Designing a minibinder against Branchiostoma phosphoethanolamine N-methyltransferase

The target was phosphoethanolamine N-methyltransferase from Branchiostoma, or possibly one domain of it. The site was a largely helical surface of aromatic and aliphatic side chains, with charged residues among them. All structures and outcomes here are computed predictions that have not been verified by experiment.

Target sequence: MQSFKEAFSRHLRHPSTGPVGWLVKHILVRTNRYLEKEAARLLGIQPHDRVLEVGFGPGLGLQYALEHIGGDGRGKVYRLEISPEMIHSATKRLHRHIASGKLHLTLGNVMNLPYPDNSMDRIFHVNCYYFWDDLDQGCKELNRVLSPGGAMITTMDYKTLKLSIKRDLNAYADKYDPYAYMKSLEQTGFTGVRMEHLKDGVKDFEAIFACKE

Starting 93-residue minibinder: DDEDYFEFDEDALEELLEFFEEIYELMKENGGDEETLEFIKEVIEFLKEMIEKAEENKDDENYHEVIFKEIVDFIDKHLDELTVLLYYIFFKN

Modelled complex:
């Protein structure tokens, strides 16, 4: 366990442009781009919404969320990001939106969100929850910050997660399956929890919808 | 846009190779899945080929762009396997 983390950390000690860091970023872009686009679209973002994305990666969903708010919209987009390198990358790419006050990036962990109760109208995350240390705590924090009447969407590539489980690469991945996540959502106060299996010729994926009443 | 061009010179390719060689040995020592070990070997062989091509063409200033395209094509071809491997590393940390 620690040996894999030590190997990975050694090659990420050059965070600005190292080849391993580049590879990780570009795998994540290719894995997540369409799912981030679809999460932002399916979420029903309105120009006045406060939108939170939680994740690890290049933050491509931020651009899609900003597009749904529009230039004249008074809404805001927030990204909670655990990786300082990914914050740096997103900052360079989206600097105009940060400068205008429409986009807010924060270094942090979903286990303790640095946002007030009932402060977000829409939340999304992509290929994310099965990496959290504590599923129930993550769901609890997301429920806390989501406003009554708000909605959350999760998009994920369950096919890839199942491959990890099949190969015993993630010995405990079955407790992070989508039904365990949906149960945690219900137990922490989300309502209307349902999963859709979506196919559209670009990518097969799963979308999990949740609301707060 | 995806304009994160990266110049894969010999030092960068060697660093990628060392990373995957280290992951291979760690997984082999910890009883890793045979299909995953075979895929890592395929990655190692690909990187060795890229190092050879880069060295053979070191006087061609445009060859870094050829290497970059080869790496991007490899990622696209093997995205599922690369993603599963990345998940393994993340879950074990």
């Amino acid at each position: 366990m620690q040996s894999f983390k030590e190997a990975f950390s050694r090659h990420l000690r050059h965070p600005s442009t190292g080849p391993v860091g580049w590879l990780v970023k570009h795998i994540l872009v290719r894995t997540n781009r369409y799912l981030e686009k679809e999460a932002a679209r399916l979420l029903g973002i309105q120009p006045h919404d406060r939108v939170l994305e939680v994740g690890f990666g290049p933050g491509l969903g931020l651009q899609y969320a900003l597009e749904h708010i529009g230039g004249d919209g008074r809404g805001k987009v927030y990204r909670l990001e655990i990786s300082p390198e990914m914050i740096h990358s997103a900052t360079k790419r989206l600097h105009r939106h940060i400068a205008s006050g429409k986009l807010h990036l924060t270094l942090g962990n979903v286990m303790n969100l640095p946002y007030p109760d009932n402060s977000m109208d829409r939340i999304f995350h992509v290929n994310c929850y099965y990496f959290w240390d504590d599923l129930d705590q993550g769901c609890k924090e997301l429920n806390r910050v989501l406003s009554p009447g708000g909605a959350m969407i999760t998009t994920m590539d369950y096919k890839t997660l199942k491959l990890s489980i099949k190969r015993d690469l993630n010995a405990y991945a079955d407790k992070y399956d989508p039904y365990a996540y949906m149960k945690s959502l219900e137990q922490t106060g989300f309502t209307g929890v349902r999963m859709e299996h979506l196919k559209d010729g670009v990518k097969d994926f799963e979308a999990i919808f949740a609301c707060k009443e | 846009d995806d304009e994160d061009y990266f110049e894969f010179d010999e030092d960068a390719l060697e660093e990628l190779l060392e990373f995957f060689e280290e992951i291979y040995e760690l997984m082999k020592e910890n009883g890793g899945d045979e299909e995953t070990l075979e895929f890592i070997k395929e990655v190692i062989e690909f990187l060795k080929e890229m190092i050879e091509k880069a060295e053979e063409n070191k006087d061609d200033e445009n060859y870094h762009e050829v290497i970059f395209k080869e790496i991007v094509d490899f990622i696209d071809k093997h995205l599922d396997e690369l993603t599963v491997l990345l998940y393994y590393i993340f879950f074990k940390n």

The binder's first helix lay against target Phe4, Phe8, Pro19 and Val20. Its third helix ran from target Trp22 past Ile27 to Tyr130 and Phe131, and its N-terminal loop also covered target Trp22. Each mutant was made from the reference, meaning the best design so far, initially the starting sequence. Edits always refer to the binder.

In the model, Leu16Gln, Ile23Leu and Leu82Ala appeared to compromise binding severely. Binder residue 16 left target Pro19 and Val20 for Trp22, binder residue 23 lost target Phe4, and the pose shifted, although binder Ala82 still reached target Ile27. A polar amide probably suited the greasy proline and valine poorly, but any of the edits could have contributed.

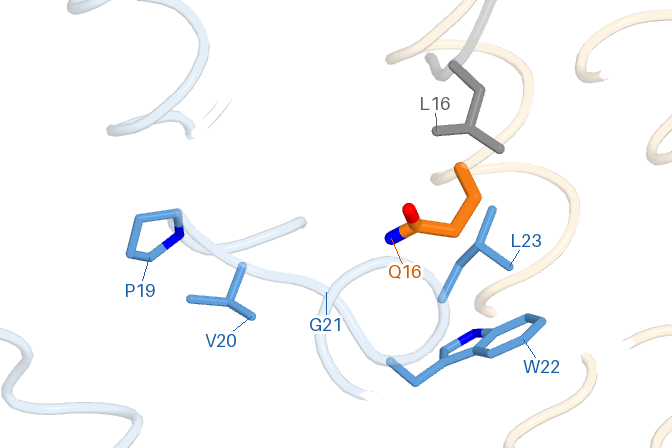
Leu16Gln near target Pro19, Val20 and Trp22, with the old side chain gray, the new one orange and target residues blue. Here and below, any dashes link polar atoms that lie close in one sampled model; the text counts only contacts that most of the models share.

With Asp4Lys, Phe8Val and Phe91Gln, predicted binding stayed about level with the reference. The binder's loop lost its salt bridge to target Lys25 and some of its hold on target Trp22. Binder Gln91 remained against target Phe131 and hydrogen-bonded to target Tyr172 and Tyr176. Either the loop contacts mattered little or the new bonds offset their loss.

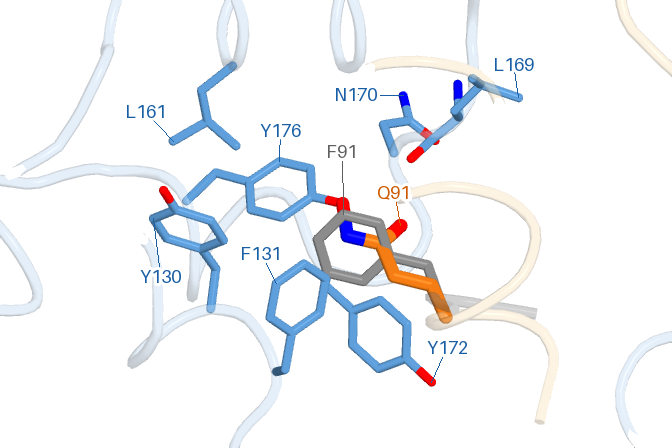
Phe91Gln among target Tyr130, Phe131, Tyr172 and Tyr176.

For this binder, Asp4Glu, Phe68Trp and Tyr88Phe were predicted to be neutral. These conservative swaps preserved the bridge to target Lys25 and the aromatic packing against target Trp22 and Phe4.

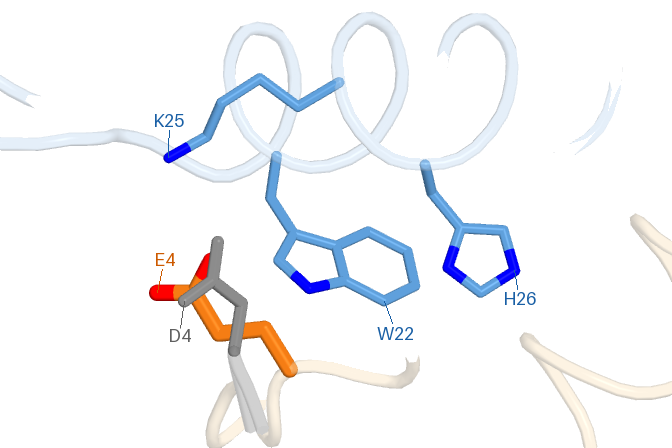
Asp4Glu beside target Trp22, Lys25 and His26.

For the Asp4Glu, Phe8Tyr and Asn93Gln mutant, computed affinity held steady. Binder Glu4 only grazed the target this time, and binder residue 8 lost target Trp22, while binder Gln93 lay against target Lys5 without the former hydrogen bond. Both ends of the binder seemed forgiving.

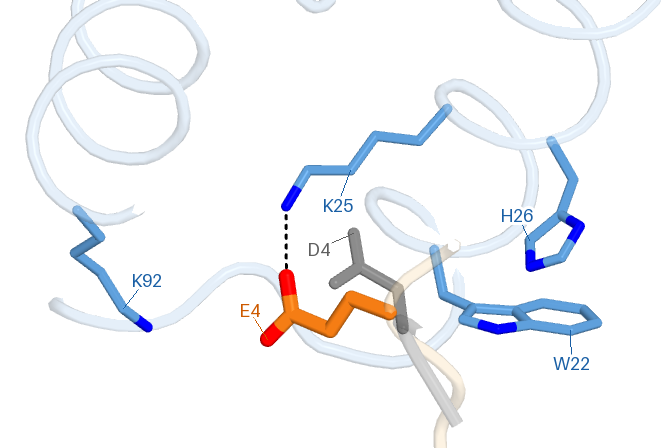
Asp4Glu in this mutant, with target Trp22, Lys25 and His26.

What Leu26Ile, Thr36Ser and Glu81Gln produced was essentially unaltered predicted binding. Binder Ile26 covered target Gln2 through Phe4, and binder Ser36 retained the hydrogen bond to target Arg167. Neutralizing binder Glu81 removed a salt bridge to that arginine at no evident net cost.

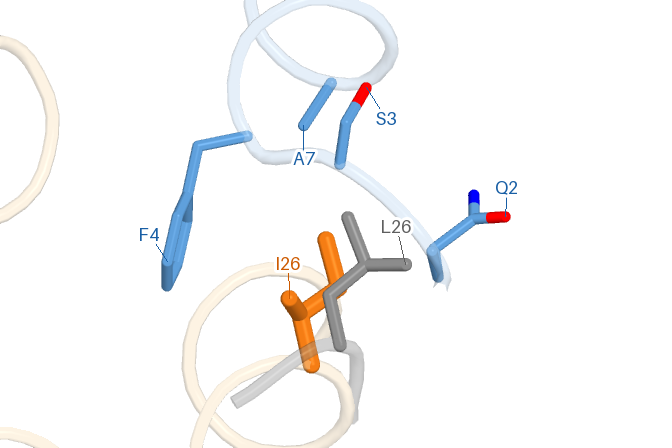
Leu26Ile near target Gln2, Ser3, Phe4 and Ala7.

Glu22Lys, Leu86Lys and Ile89Tyr appeared neutral in the model. The bridge to target Arg10 disappeared, and binder Lys86 kept target Leu28 but lost Val24 and Ile27. Binder Tyr89 traded packing against target Phe8 for hydrogen bonds to target His11 and His14, which may have compensated.

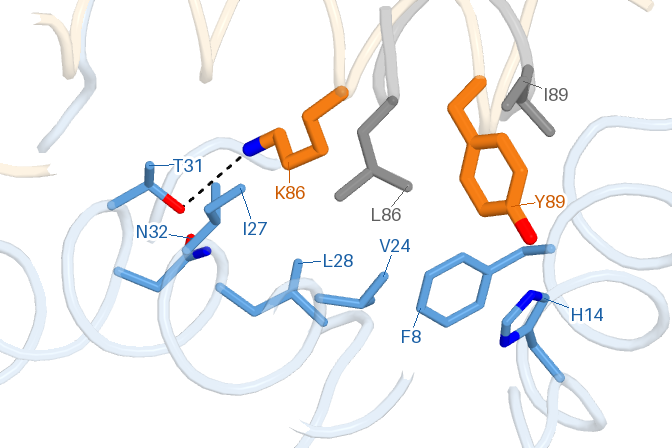
Leu86Lys and Ile89Tyr with target Phe8, His14, Val24, Ile27 and Leu28.

With Asp4Glu, Phe6Met and Asp33Ser, predicted binding improved, and this mutant became the reference. Binder Glu4 added a backbone hydrogen bond to target His26, while binder Met6 covered the same residues as the phenylalanine. Binder Ser33 hydrogen-bonded to target Asp168, and binder Thr36 switched its hydrogen bond there from target Arg167. Replacing a carboxylate with a small hydroxyl plausibly let the loop approach the acidic residue, though that edit was not tested alone.

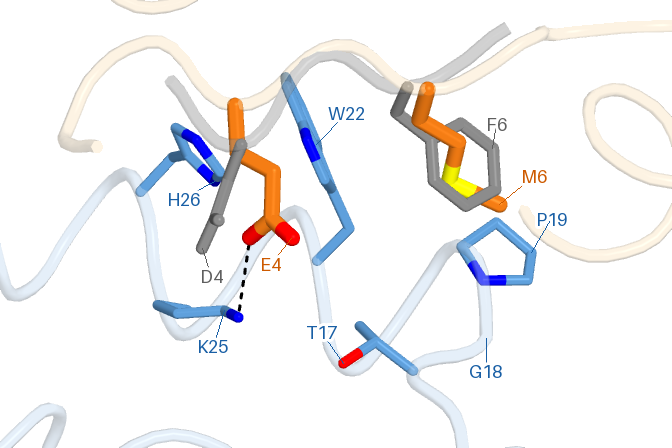
Phe6Met and Asp4Glu near target Gly18, Pro19, Trp22, Lys25 and His26.

For the new reference, Met6Phe, Phe91Met and Lys92Asn were neutral in the prediction. Binder positions 6 and 92 kept their partners, and binder Met91 held target Tyr130, Phe131, Leu169 and Tyr176, losing only Leu161. The harmless reversal at binder position 6 suggested that methionine there had not driven the earlier gain.

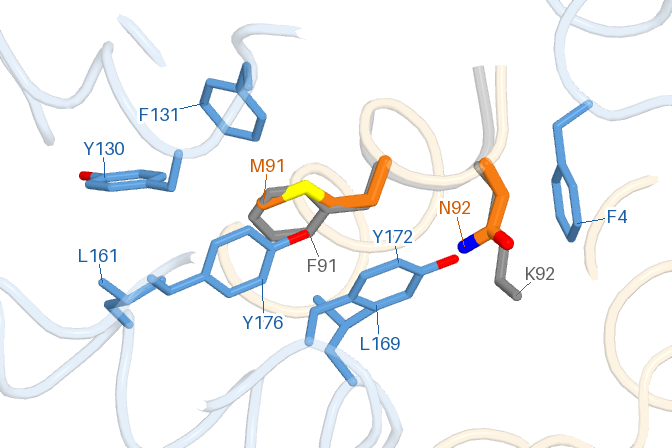
Phe91Met and Lys92Asn with target Phe4, Tyr130, Phe131, Leu169 and Tyr176.

For the Phe91Val, Lys92Tyr and Asn93Trp mutant, modelled affinity hardly moved. The smaller binder Val91 lost target Tyr130 and Leu161 but picked up Tyr172. The new rings at binder positions 92 and 93 found target Leu169 and Phe8 in place of Phe4 and Lys5, apparently an even exchange.

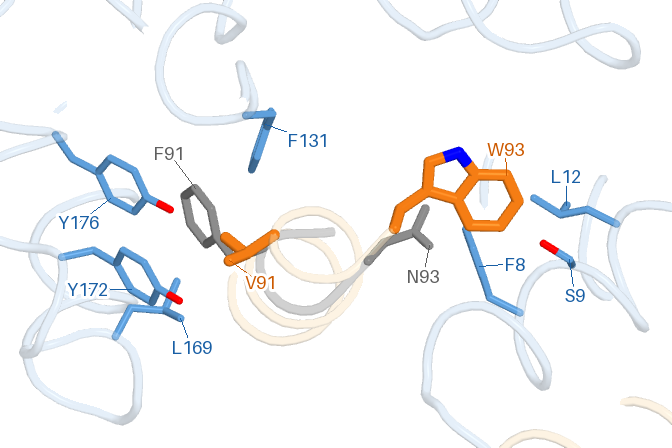
Phe91Val and Asn93Trp with target Phe8, Phe131, Leu169, Tyr172 and Tyr176.

What Phe8Ser, Glu22Ile and Leu79Glu produced was far weaker predicted binding. The binder could not be placed reliably, so there were no new contacts to interpret. Binder Leu79 had rested against target Ile27, Arg30 and Thr31, and partly burying a charge there was a plausible cause, since binder positions 8 and 22 had tolerated other replacements.

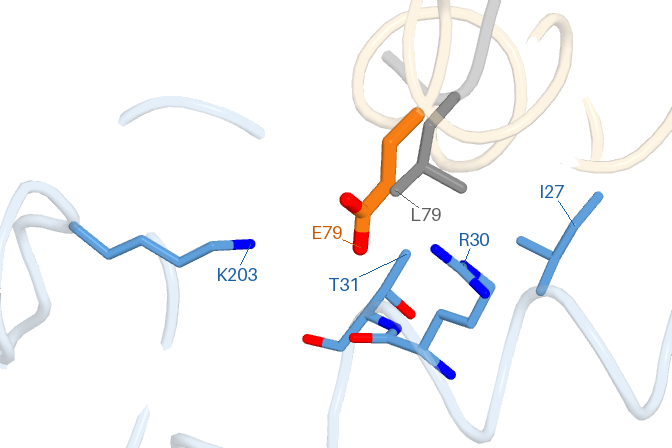
Leu79Glu with target Ile27, Arg30 and Thr31.

In the model, Asp2Asn, Ser33Tyr and Val84Tyr appeared to weaken binding greatly. Binder Asn2 lost the salt bridge to target Arg33, binder Tyr33 touched target Asp168 without serine's hydrogen bonds, and binder Tyr84 kept target Ser164 but lost Leu163. The tyrosines may have been too bulky, although the lost charge could also have mattered.

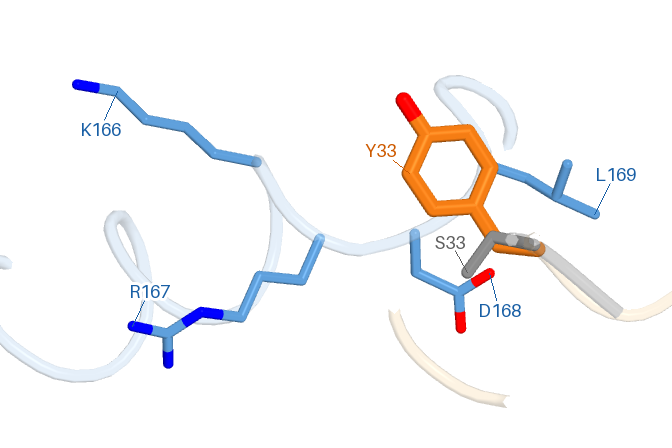
Ser33Tyr near target Arg167, Asp168 and Leu169, with the old binder laid onto the new pose.

With Phe8Glu, Ile71Val and Phe91Leu, predicted binding remained close to the reference. Binder residue 8 again let go of target Trp22, but binder Val71 stayed on that ring, and binder Leu91 retained most of the phenylalanine's neighbours. Smaller hydrophobic side chains seemed sufficient at both 71 and 91.

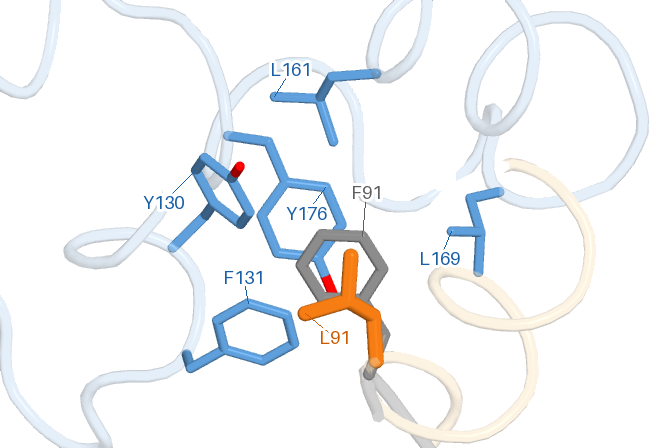
Phe91Leu among target Tyr130, Phe131, Leu161, Leu169 and Tyr176.

For this binder, Asp2Asn, Glu4Asp and Ile71Glu were predicted to hinder binding badly, and no dependable pose emerged. Binder Ile71 had lain against target Trp22, where a carboxylate would probably fit much worse than valine had. However, Asp2Asn had now appeared in two heavy losses, so removing the bridge to target Arg33 remained a suspect too.

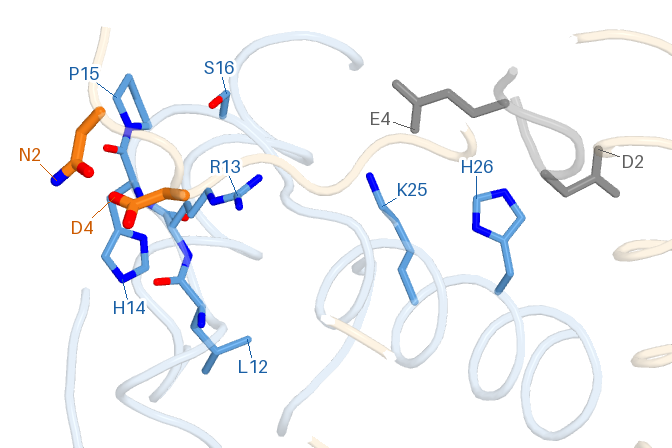
Glu4Asp and Asp2Asn laid onto the earlier design's pose, with target Arg13, His14, Lys25 and His26.

For the Asp80Leu, Phe90Arg and Phe91Met mutant, predicted affinity improved, and all three edits entered the reference. Binder Asp80 had lacked a steady partner, whereas leucine reached target Leu163. Binder Arg90 lost target Phe8 but stayed against target Phe56 and Phe131, whose rings could favor a cation. Binder Met91 made the same contacts as in an earlier neutral mutant, which pointed toward the other two edits without separating them.

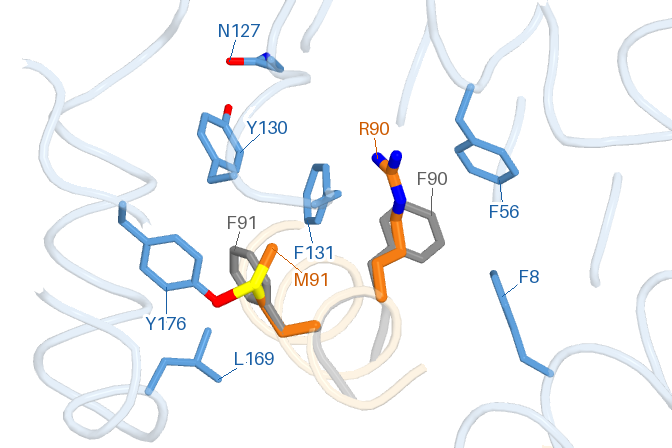
Phe91Met and Phe90Arg with target Phe8, Phe56, Tyr130, Phe131 and Tyr176.

What Glu3Asp, Thr83Met and Leu86Phe produced was weaker predicted binding. Binder Asp3 gained a bridge to target Arg30, binder Met83 kept target Thr31 and Thr160, and binder Phe86 added target Phe56. Those contacts did not explain the decline, though binder Leu79 lost target Ile27, perhaps because the larger side chains crowded the helix.

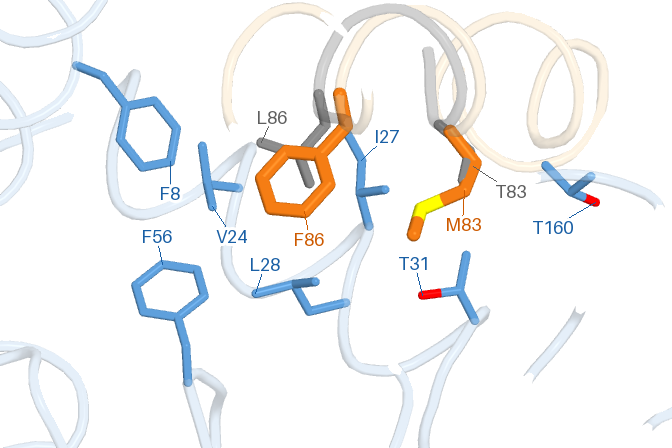
Leu86Phe and Thr83Met near target Phe8, Ile27, Leu28, Thr31, Phe56 and Thr160.

Glu4Arg, Phe19Tyr and Glu22Asp appeared neutral in the model. Binder Arg4 made a backbone hydrogen bond to target Trp22 but sat near the like charge of target Arg33. Binder Asp22 lost the links to target Arg10 and His11. Binder Tyr19 also lost that histidine but still covered target Phe8 and Val20, possibly the more important job.

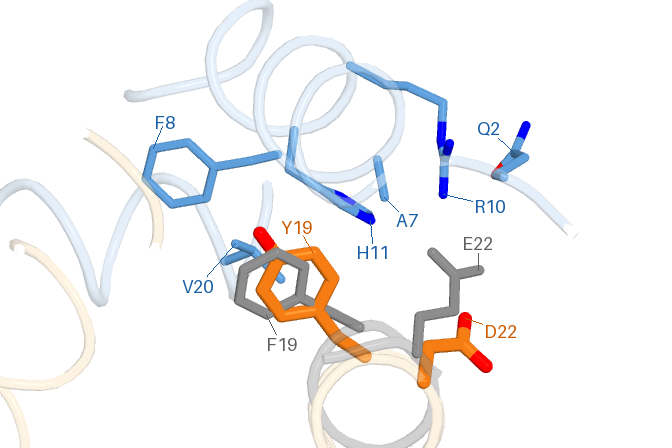
Phe19Tyr and Glu22Asp with target Phe8, Arg10, His11 and Val20.

The best design overall carried Asp4Glu, Phe6Met, Asp33Ser, Asp80Leu, Phe90Arg and Phe91Met. It was predicted to bind better than the start, with a confidently modelled interface.

Final sequence: DDEEYMEFDEDALEELLEFFEEIYELMKENGGSEETLEFIKEVIEFLKEMIEKAEENKDDENYHEVIFKEIVDFIDKHLLELTVLLYYIRMKN

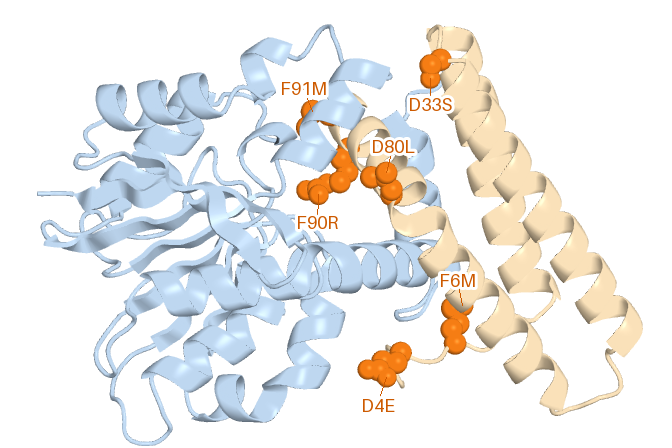
The final complex, with the target pale blue, the binder pale orange and side chains that differ from the start as orange spheres.

The predictions favored a hydrophobic binder face, though grouped edits left each position's role an inference. That meant binder Leu16, Phe19 and Ile23 against target Pro19, Val20, Phe8 and Phe4, an aliphatic residue at binder 71 against target Trp22, and binder Leu79 and Leu82 against target Ile27. The gains came with a small hydrogen-bonding residue at binder 33 beside target Asp168, leucine at binder 80 beside target Leu163, and arginine at binder 90 against target Phe56 and Phe131.

Binder positions 4, 8 and 91 accepted varied chemistry. The predictions disfavored mutants that put polar or acidic side chains at binder 16, 71 or 79, enlarged binder 33 and 84 or 83 and 86 together, or removed the acid at binder 2.